Student: The target is an Imm52 family immunity protein from Capnocytophaga: MKYAKIESISIIWGARKESIESITDKVVTSLEHLSMRFPDIFSKFYCLGNNLQSSLKQEVFINKECITNILKEKLDKEDEAFGTRIGLWNGKKEYEEQASCSAKLGSYSQYLFNNFVLDLPKNTSYTLEEIKDTIFLLNKLFIGEEIKINGETQVSF

The starting design is an 89-residue minibinder: MSIEYLKIYPSKNDPPFDGSEDSLNLREHDIVKDLEAAKNFLKEQYKPYIDLLKAGIEFSFDVQGNGIDIGTLILTFKNGEIDVEFIED

Computed backbone of the complex, before any changes:
């Protein structure tokens, strides 16, 4: 019997206008869970960026003030319909240890899907059973409409 | 039941990055419904950069379907407006 290796989880939903306050609460809750559940992977968070050096100068602390500031900075000032975004990674030096989570949130654009994506390190070997509570928590938190695991849609059961 | 969509990422070869493993893992993405939605989204998103496009700067995006790169979207200034072309892999 082969075990499944979970590398990527995507929670996806359609147009949904949300306040920055609501989005902040959801993001903080999700990151607190990830830090507690995967302490060796998500001991620290850094903003995604254009290069390693600049990104590592942007450590993010998991609290409402820090997360709110990021979400407000990323809010699309030209079109509110595109919502906001946040992208974070664990700052690990080795490629195979690198992990990230990123989201597009509060968009009510006709062109986009909102999402929360968790990418686990390439050198991990979590099974579905080991990670299902995280998936369920994330899906419930963001009121997801679809879950993808390793790029494959989780079929309705 | 299943949502069909595409992922778009800033090109791995766009500055200041050279497609290195570091830059590949740092890219943010957007999830768009299809190619037409991607083009319309990018036209709106890049309106603030129209002066750069007029000056001949191009922006490009890697496009993924089902986890596989399928092509590139390229933004240019053409015929008085922002133009978005898809180049299939």
């Amino acid at each position: 019997m082969k075990y499944a290796k979970i590398e990527s989880i995507s929670i996806i939903w359609g147009a949904r206008k949300e306040s920055i306050e609501s989005i902040t609460d959801k993001v903080v809750t999700s990151l607190e869970h990830l830090s507690m559940r995967f302490p060796d992977i998500f001991s620290k968070f850094y903003c995604l960026g254009n290069n390693l050096q600049s990104s590592l100068k942007q450590e993010v602390f998991i609290n409402k003030e820090c997360i709110t500031n990021i979400l407000k900075e990323k809010l699309d000032k030209e079109d509110e319909a595109f919502g906001t975004r946040i992208g974070l990674w664990n700052g690990k030096k080795e490629y195979e240890e690198q992990a990230s989570c990123s989201a597009k949130l509060g968009s009510y654009s006709q062109y986009l899907f909102n999402n929360f994506v968790l990418d686990l390190p390439k050198n991990t070997s979590y099974t579905l059973e080991e990670i299902k509570d995280t998936i369920f928590l994330l899906n419930k938190l963001f009121i997801g409409e679809e879950i993808k695991i390793n790029g494959e849609t989780q079929v309705s059961f | 039941m299943s949502i069909e969509y595409l992922k778009i990422y800033p090109s791995k070869n766009d500055p200041p990055f050279d497609g290195s493993e570091d830059s590949l893992n740092l890219r943010e993405h957007d999830i768009v419904k299809d190619l037409e939605a991607a083009k319309n989204f990018l036209k709106e998103q890049y309106k603030p950069y129209i002066d750069l496009l007029k000056a001949g700067i191009e922006f490009s995006f890697d496009v993924q379907g089902n986890g596989i790169d399928i092509g590139t979207l390229i933004l240019t200034f053409k015929n008085g407006e922002i133009d978005v072309e898809f180049i299939e892999d």

Where do they meet?

Tutor: Binder residues 28 to 33 run across the target's strands and an adjoining loop. The binder's Glu28 pairs with target Arg85, and its Asp30 with Arg85 and Lys104. Binder Ile3, Tyr5 and Ile31 gather around target Phe113, while binder Phe41, in the second helix, rests against target Phe82, Tyr111 and Leu112. All the structures and outcomes here are computed rather than measured, so real binding may differ.

Student: Is F17H/E28R/E44N a stronger or weaker binder than the starting baseline?

Tutor: A far weaker one, by prediction. The binder's Glu28 has a salt bridge to target Arg85 and a hydrogen bond to the Gly87 backbone. Arginine finds no stable contact there, plausibly because like charges repel. Binder His17 also loses the phenylalanine's contact with target Asn50 and Asn51, so blame may be shared. Binder Asn44 still meets target Phe82.

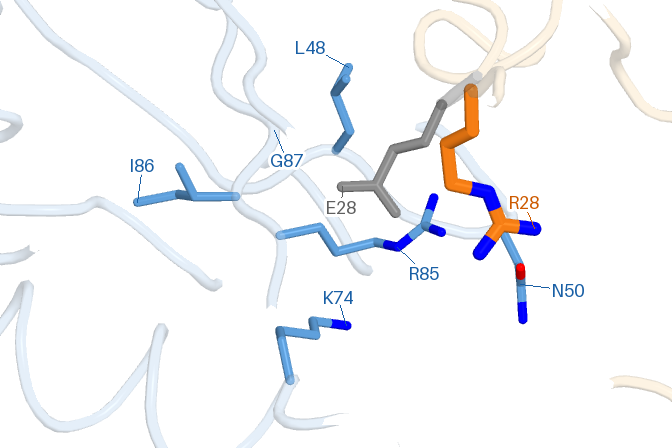
E28R near target Leu48, Arg85 and Gly87, with the old side chain gray, the new one orange and target residues blue. In every panel, a dashed line is a polar contact in that particular model; the discussion ignores those that don't recur across predictions.

Student: Would you keep or drop S2H/F17L/H29T?

Tutor: Drop it; predicted binding suffers badly. In the binder's loops, His2 preserves the hydrogen bond to target Thr153, but Leu17 only grazes target Asn50, and the smaller Thr29 no longer covers target Val117. Binder Asp30 also loses its salt bridge to target Lys104. Any of these losses could matter.

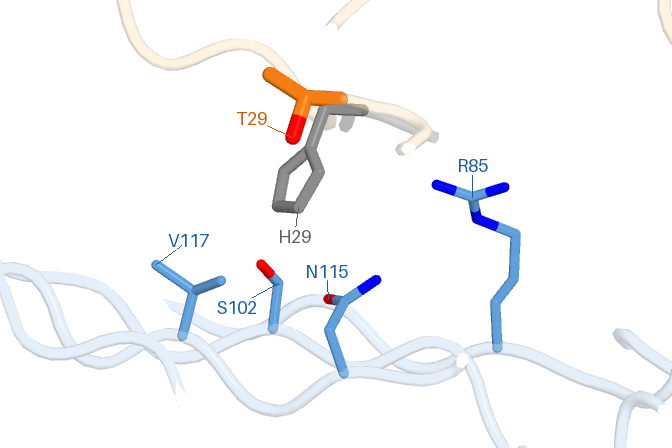
H29T beside target Arg85, Asn115 and Val117.

Student: Any binding penalty from I3A/D30N?

Tutor: Yes, a penalty is predicted. Alanine at binder position 3 gives up the isoleucine's hold on target Phe113 and Glu146. In the binder's second strand, Asn30 has aspartate's size without its charge, and the salt bridges to target Arg85 and Lys104 disappear.

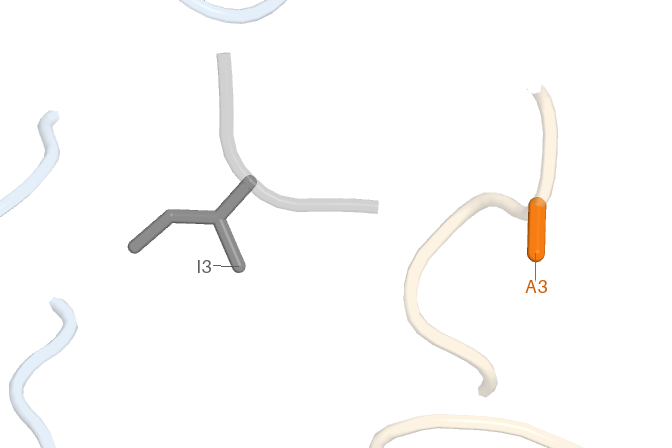
I3A, with the old binder superimposed on the new pose.

Student: Does Y5F/E28A/E44Y weaken or strengthen the grip?

Tutor: It greatly weakens the modelled grip. Binder Phe5 retains tyrosine's contacts with target Ile12, Phe113 and Lys148, and binder Tyr44 stays on target Phe82. Binder Ala28, however, forfeits the bonds to target Arg85 and Gly87. That is the likeliest cause, though this mutant doesn't isolate it.

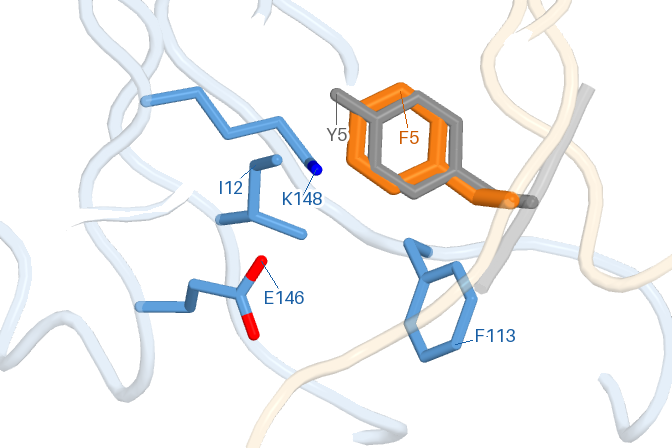
Y5F among target Ile12, Phe113, Glu146 and Lys148.

Student: Which describes P16G/I31M, stronger than the baseline or weaker?

Tutor: Stronger in the predictions, so it becomes the baseline. The binder's Pro16 has no lasting contact, whereas Gly16 makes a backbone hydrogen bond to target Asn50, perhaps because glycine frees the loop. Binder Met31 keeps isoleucine's packing on target Ile12 and Asn115 and its backbone bond to Phe113, though not its packing on that ring. Binder Ile3 and Leu24 also reach target Ile12 and Leu48, respectively. Either swap could be responsible.

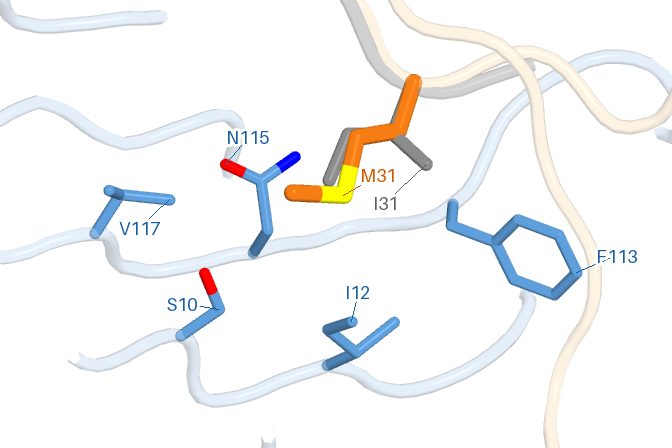
I31M beside target Ile12, Phe113 and Asn115.

Student: Is D22Y/P48K one to keep or to drop?

Tutor: Either way; expected binding hardly shifts, and the baseline stays. In the binder's first helix, Tyr22 trades aspartate's backbone bond with target Leu52 for broad packing, including on Leu48 and Trp89, and hydrogen bonds to Gly49 and Ser55. But binder Leu24 loses its contacts on the same target loop, which may cancel the gain. Binder Lys48 touches target Glu78 as proline does.

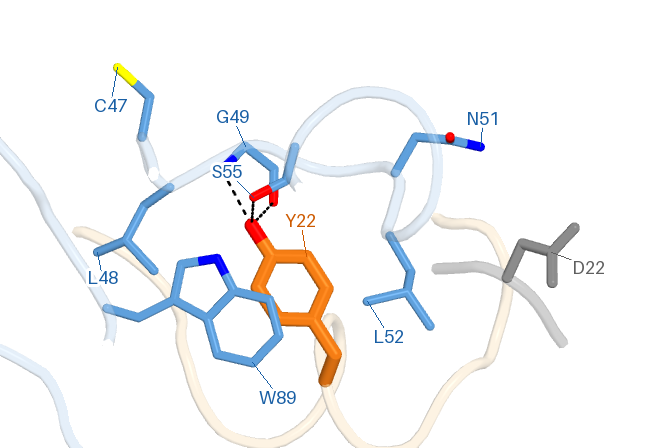
D22Y near target Gly49, Leu52, Ser55 and Trp89, with the old binder superimposed on the new pose.

Student: Does F41I/E44Y carry a penalty?

Tutor: Yes, computed binding falls. Binder Ile41 still meets target Phe82 and Leu112 but misses Tyr111, which the larger phenylalanine ring reaches. Binder Tyr44 simply maintains contact with target Phe82, while binder Asp30 loses its pairing with target Lys104.

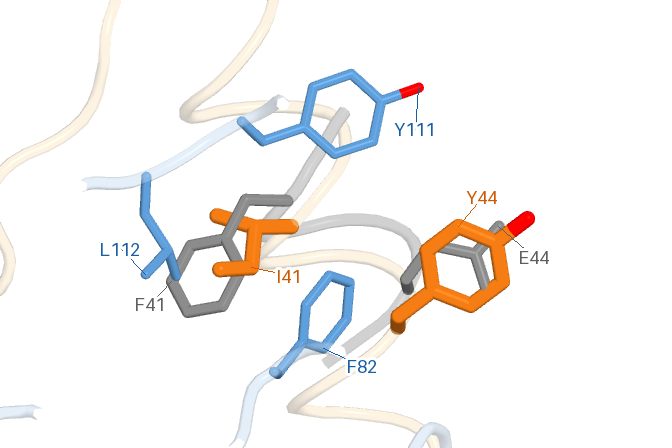
F41I/E44Y against target Phe82, Tyr111 and Leu112.

Student: Does S23T/L26V/E28D tighten or loosen the hold?

Tutor: It is expected to loosen it. Binder Val26 loses leucine's contact with target Leu48 and Trp89, and binder Thr23 loses serine's faint contacts. Binder Asp28 still pairs with target Arg85 but no longer engages Leu48 or Gly87, suggesting that length matters there as well as charge.

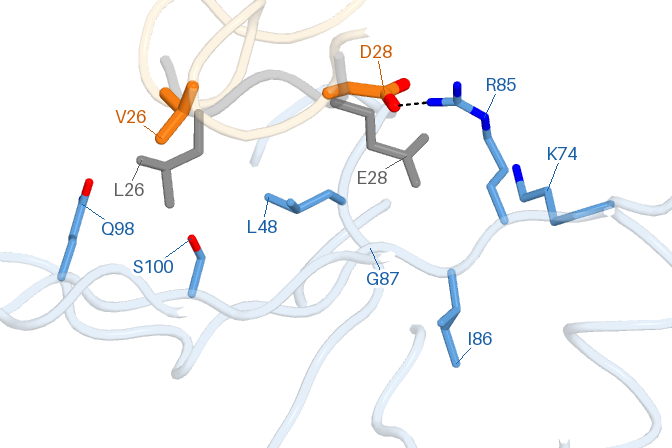
L26V/E28D near target Leu48, Arg85 and Gly87.

Student: Is I3S/A37L/Q45H a stronger binder or a weaker one?

Tutor: Far weaker, as predicted, with no reliable placement on the target. In the baseline, binder Ile3 lies against target Ile12, Phe113 and Glu146, binder Ala37 against target Tyr111, and binder Gln45 just brushes the surface. Serine may remove useful packing and leucine may crowd the helix, but there are no trustworthy new contacts to confirm either idea.

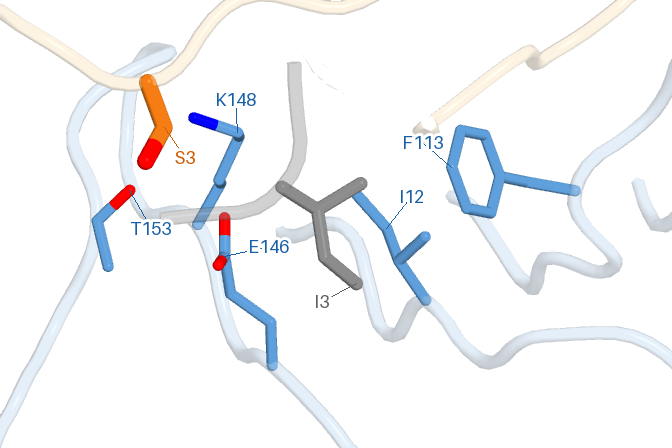
I3S near target Ile12, Phe113 and Glu146, with the mutant superimposed on the earlier pose.

Student: Would you keep I3M/S23A?

Tutor: No, modelled binding suffers. Binder Met3 keeps isoleucine's contacts and even adds target Trp13 and Glu145. Yet Ala23 loses serine's light touch, and its binder neighbours Asp22 and Leu24 lose contacts with target Leu48, Gly49 and Leu52. Serine may help shape that stretch of the binder.

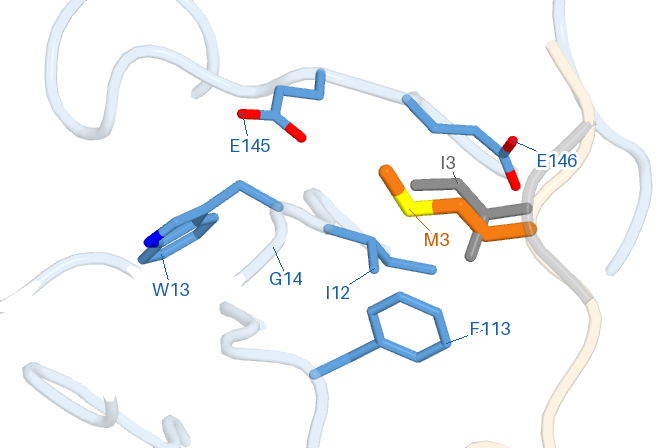
I3M beside target Ile12, Trp13, Phe113 and Glu146.

Student: Any cost to E28K/A37S/F41P?

Tutor: Yes, a large predicted one, and the binder's position becomes uncertain. Lysine puts a positive charge where the binder faces target Arg85. Proline removes the ring resting on target Phe82, Tyr111 and Leu112 and may distort the helix, while serine adds polarity beside Tyr111. These are inferences from the old contacts alone.

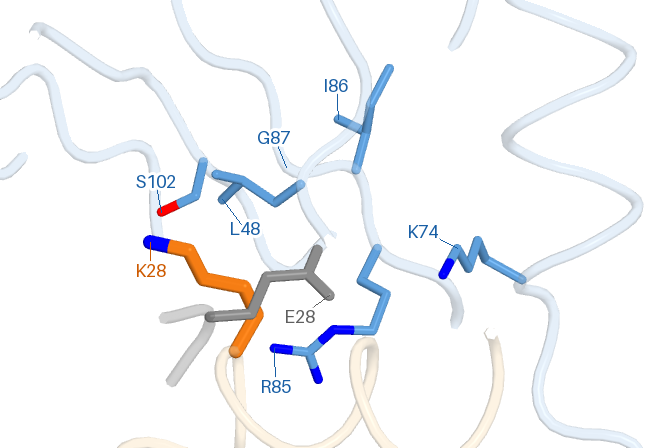
E28K near target Lys74, Arg85 and Gly87, with the mutant superimposed on the earlier pose.

Student: Does E4P/S23N strengthen or weaken the grip?

Tutor: It sharply weakens the predicted grip. Binder position 4 skims target Phe113 before and after, and position 23 shifts its faint contacts from target residues 50 to 52 over to Tyr95 and Gln98. That doesn't explain so large a drop. The binder's neighbouring Ile3, Asp22 and Leu24 lose contacts, so local backbone shape may be involved.

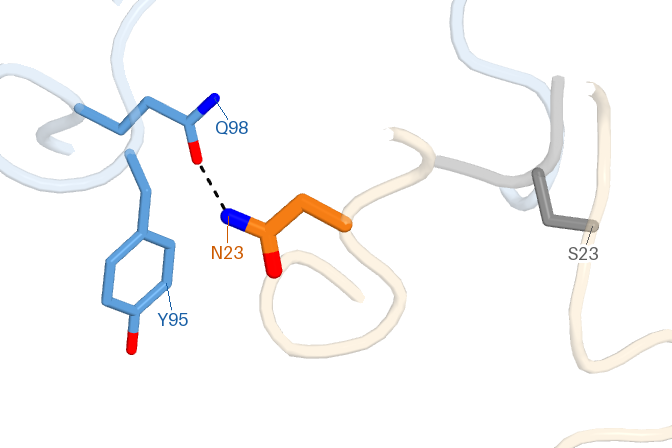
S23N near target Tyr95 and Gln98, with the old binder superimposed on the new pose.

Student: Does H29F/D30E/E44I come out stronger or weaker?

Tutor: Stronger, by prediction, and these swaps join the baseline. Binder Phe29 stays on target Val117, though it loses histidine's hydrogen bonds to Arg85 and Asn115. The binder's longer Glu30 keeps the salt bridges to target Arg85 and Lys104 and now also lies along that lysine. Binder Ile44 still meets target Phe82 and removes a negative charge near target Asp79, probably easing repulsion. No single swap can take the credit.

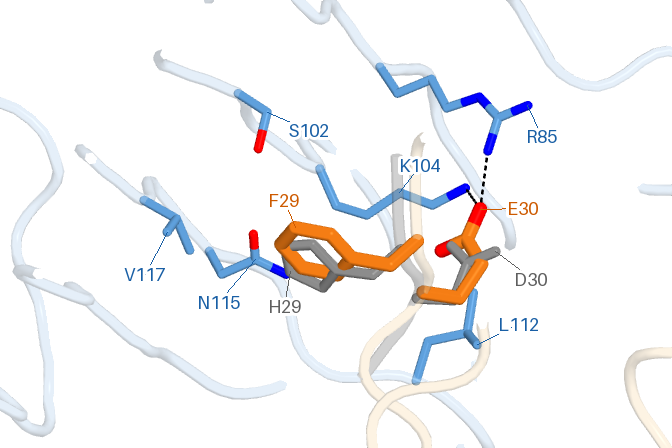
H29F/D30E beside target Arg85, Lys104 and Val117.

Student: Keep or drop E4G/A37Q/F41A?

Tutor: Drop it; expected binding suffers greatly, and no dependable pose emerges. Alanine removes the binder ring that meets target Phe82, Tyr111 and Leu112, and glutamine may be too bulky where binder Ala37 touches Tyr111. Glycine replaces a glutamate that only brushes target Phe113. Their effects can't be separated.

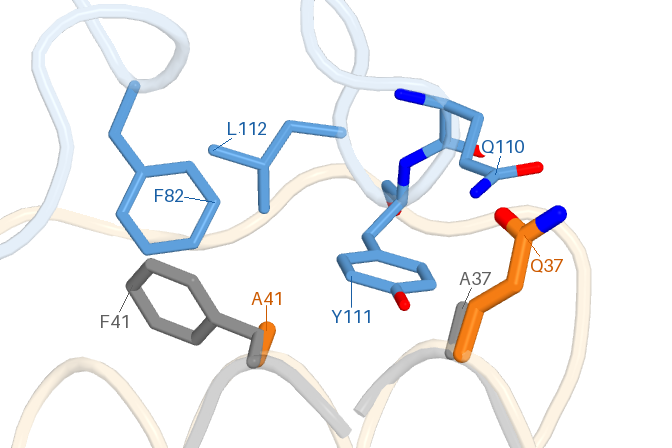
A37Q/F41A near target Phe82, Tyr111 and Leu112, with the mutant superimposed on the earlier pose.

Student: Is there a penalty for Y5A/E28R?

Tutor: Yes, predicted binding declines. Binder Ala5 keeps contact with target Phe113 but lacks tyrosine's reach to Ile12 and Lys148. In this baseline, binder Glu28 pairs with target Lys74 as well as Arg85. Arginine pairs with neither and merely grazes target Leu48, again consistent with a site that prefers an acid.

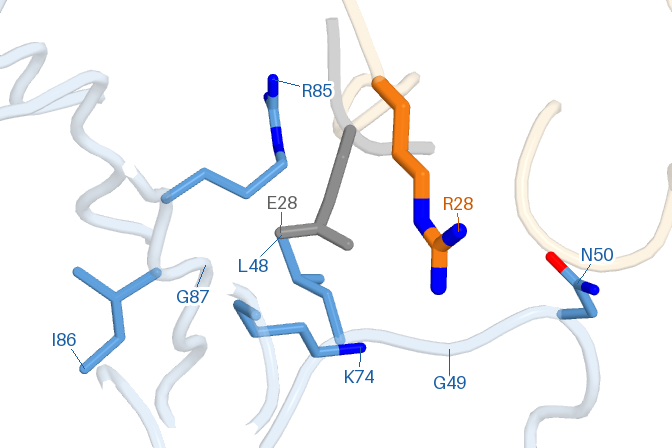
E28R near target Leu48, Lys74 and Arg85.

Student: Does E30M/F41K weaken or strengthen the hold?

Tutor: It weakens the computed hold severely. Uncharged Met30 in the binder loses the salt bridges to target Arg85 and Lys104. Binder Lys41 gains one to target Asp76 and stays against Phe82 and Leu112, but leaves Tyr111. The new charge pair apparently can't make up for the losses.

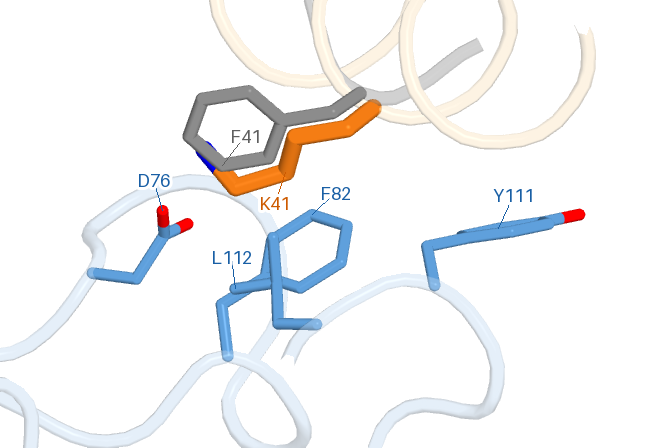
F41K among target Asp76, Phe82, Tyr111 and Leu112.

Student: Is E4K/M31F/K47M stronger or weaker than the baseline?

Tutor: Weaker, in the prediction. Binder Phe31 keeps methionine's contacts and adds target Val117, binder Lys4 still skims target Phe113, and binder Met47 loses a marginal touch on target Glu78. These small changes don't explain the result, but farther away the binder's Asp18, Ser23 and Leu26 lose hydrogen bonds to the target backbone, which suggests a shifted fit.

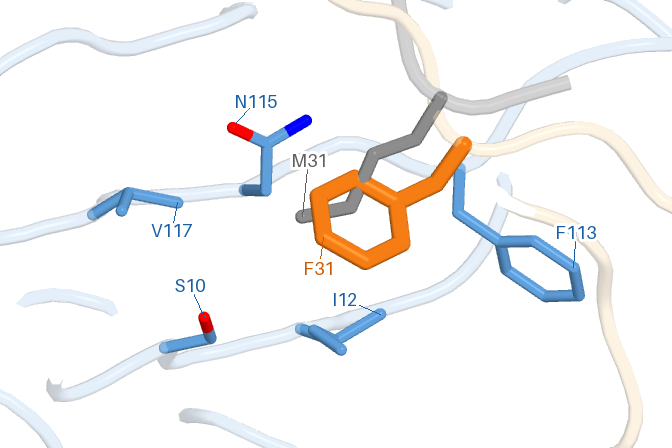
M31F beside target Ile12, Phe113, Asn115 and Val117.

Student: Which design is best overall?

Tutor: The one carrying P16G/H29F/D30E/I31M/E44I. It is predicted to bind far better than the start, with a confidently modelled interface.

Its sequence is: MSIEYLKIYPSKNDPGFDGSEDSLNLREFEMVKDLEAAKNFLKIQYKPYIDLLKAGIEFSFDVQGNGIDIGTLILTFKNGEIDVEFIED

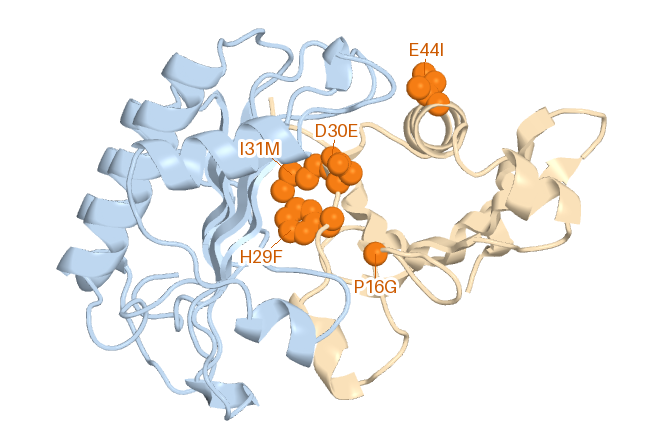
The final complex, with the target pale blue, the binder pale orange and side chains that differ from the start as orange spheres.

Student: So what does this target want from a binder?

Tutor: The predictions favor glutamates at binder positions 28 and 30, facing target Lys74, Arg85 and Lys104. Beside them, they favor binder Phe29 on target Val117, and binder Met31 on target Ile12, with its backbone bonded to target Phe113.

On one flank, they favor binder Ile3 and an aromatic residue at 5 against target Ile12 and Phe113. On the other, they favor the binder's Phe41, small Ala37 and nonpolar Ile44 around target Phe82 and Tyr111. Along the target stretch from Leu48 to Leu52, the preferred binder has Gly16, Ser23 and Leu26.

They disfavor mutants that neutralize either acid, reverse or shorten the one at 28, strip the ring from 41, shrink Ile3 or replace Ser23. Extra contacts from a bigger side chain bring no predicted gain in mutants that lose bonds to that target stretch. Since every mutant combines swaps, each of these preferences remains an inference.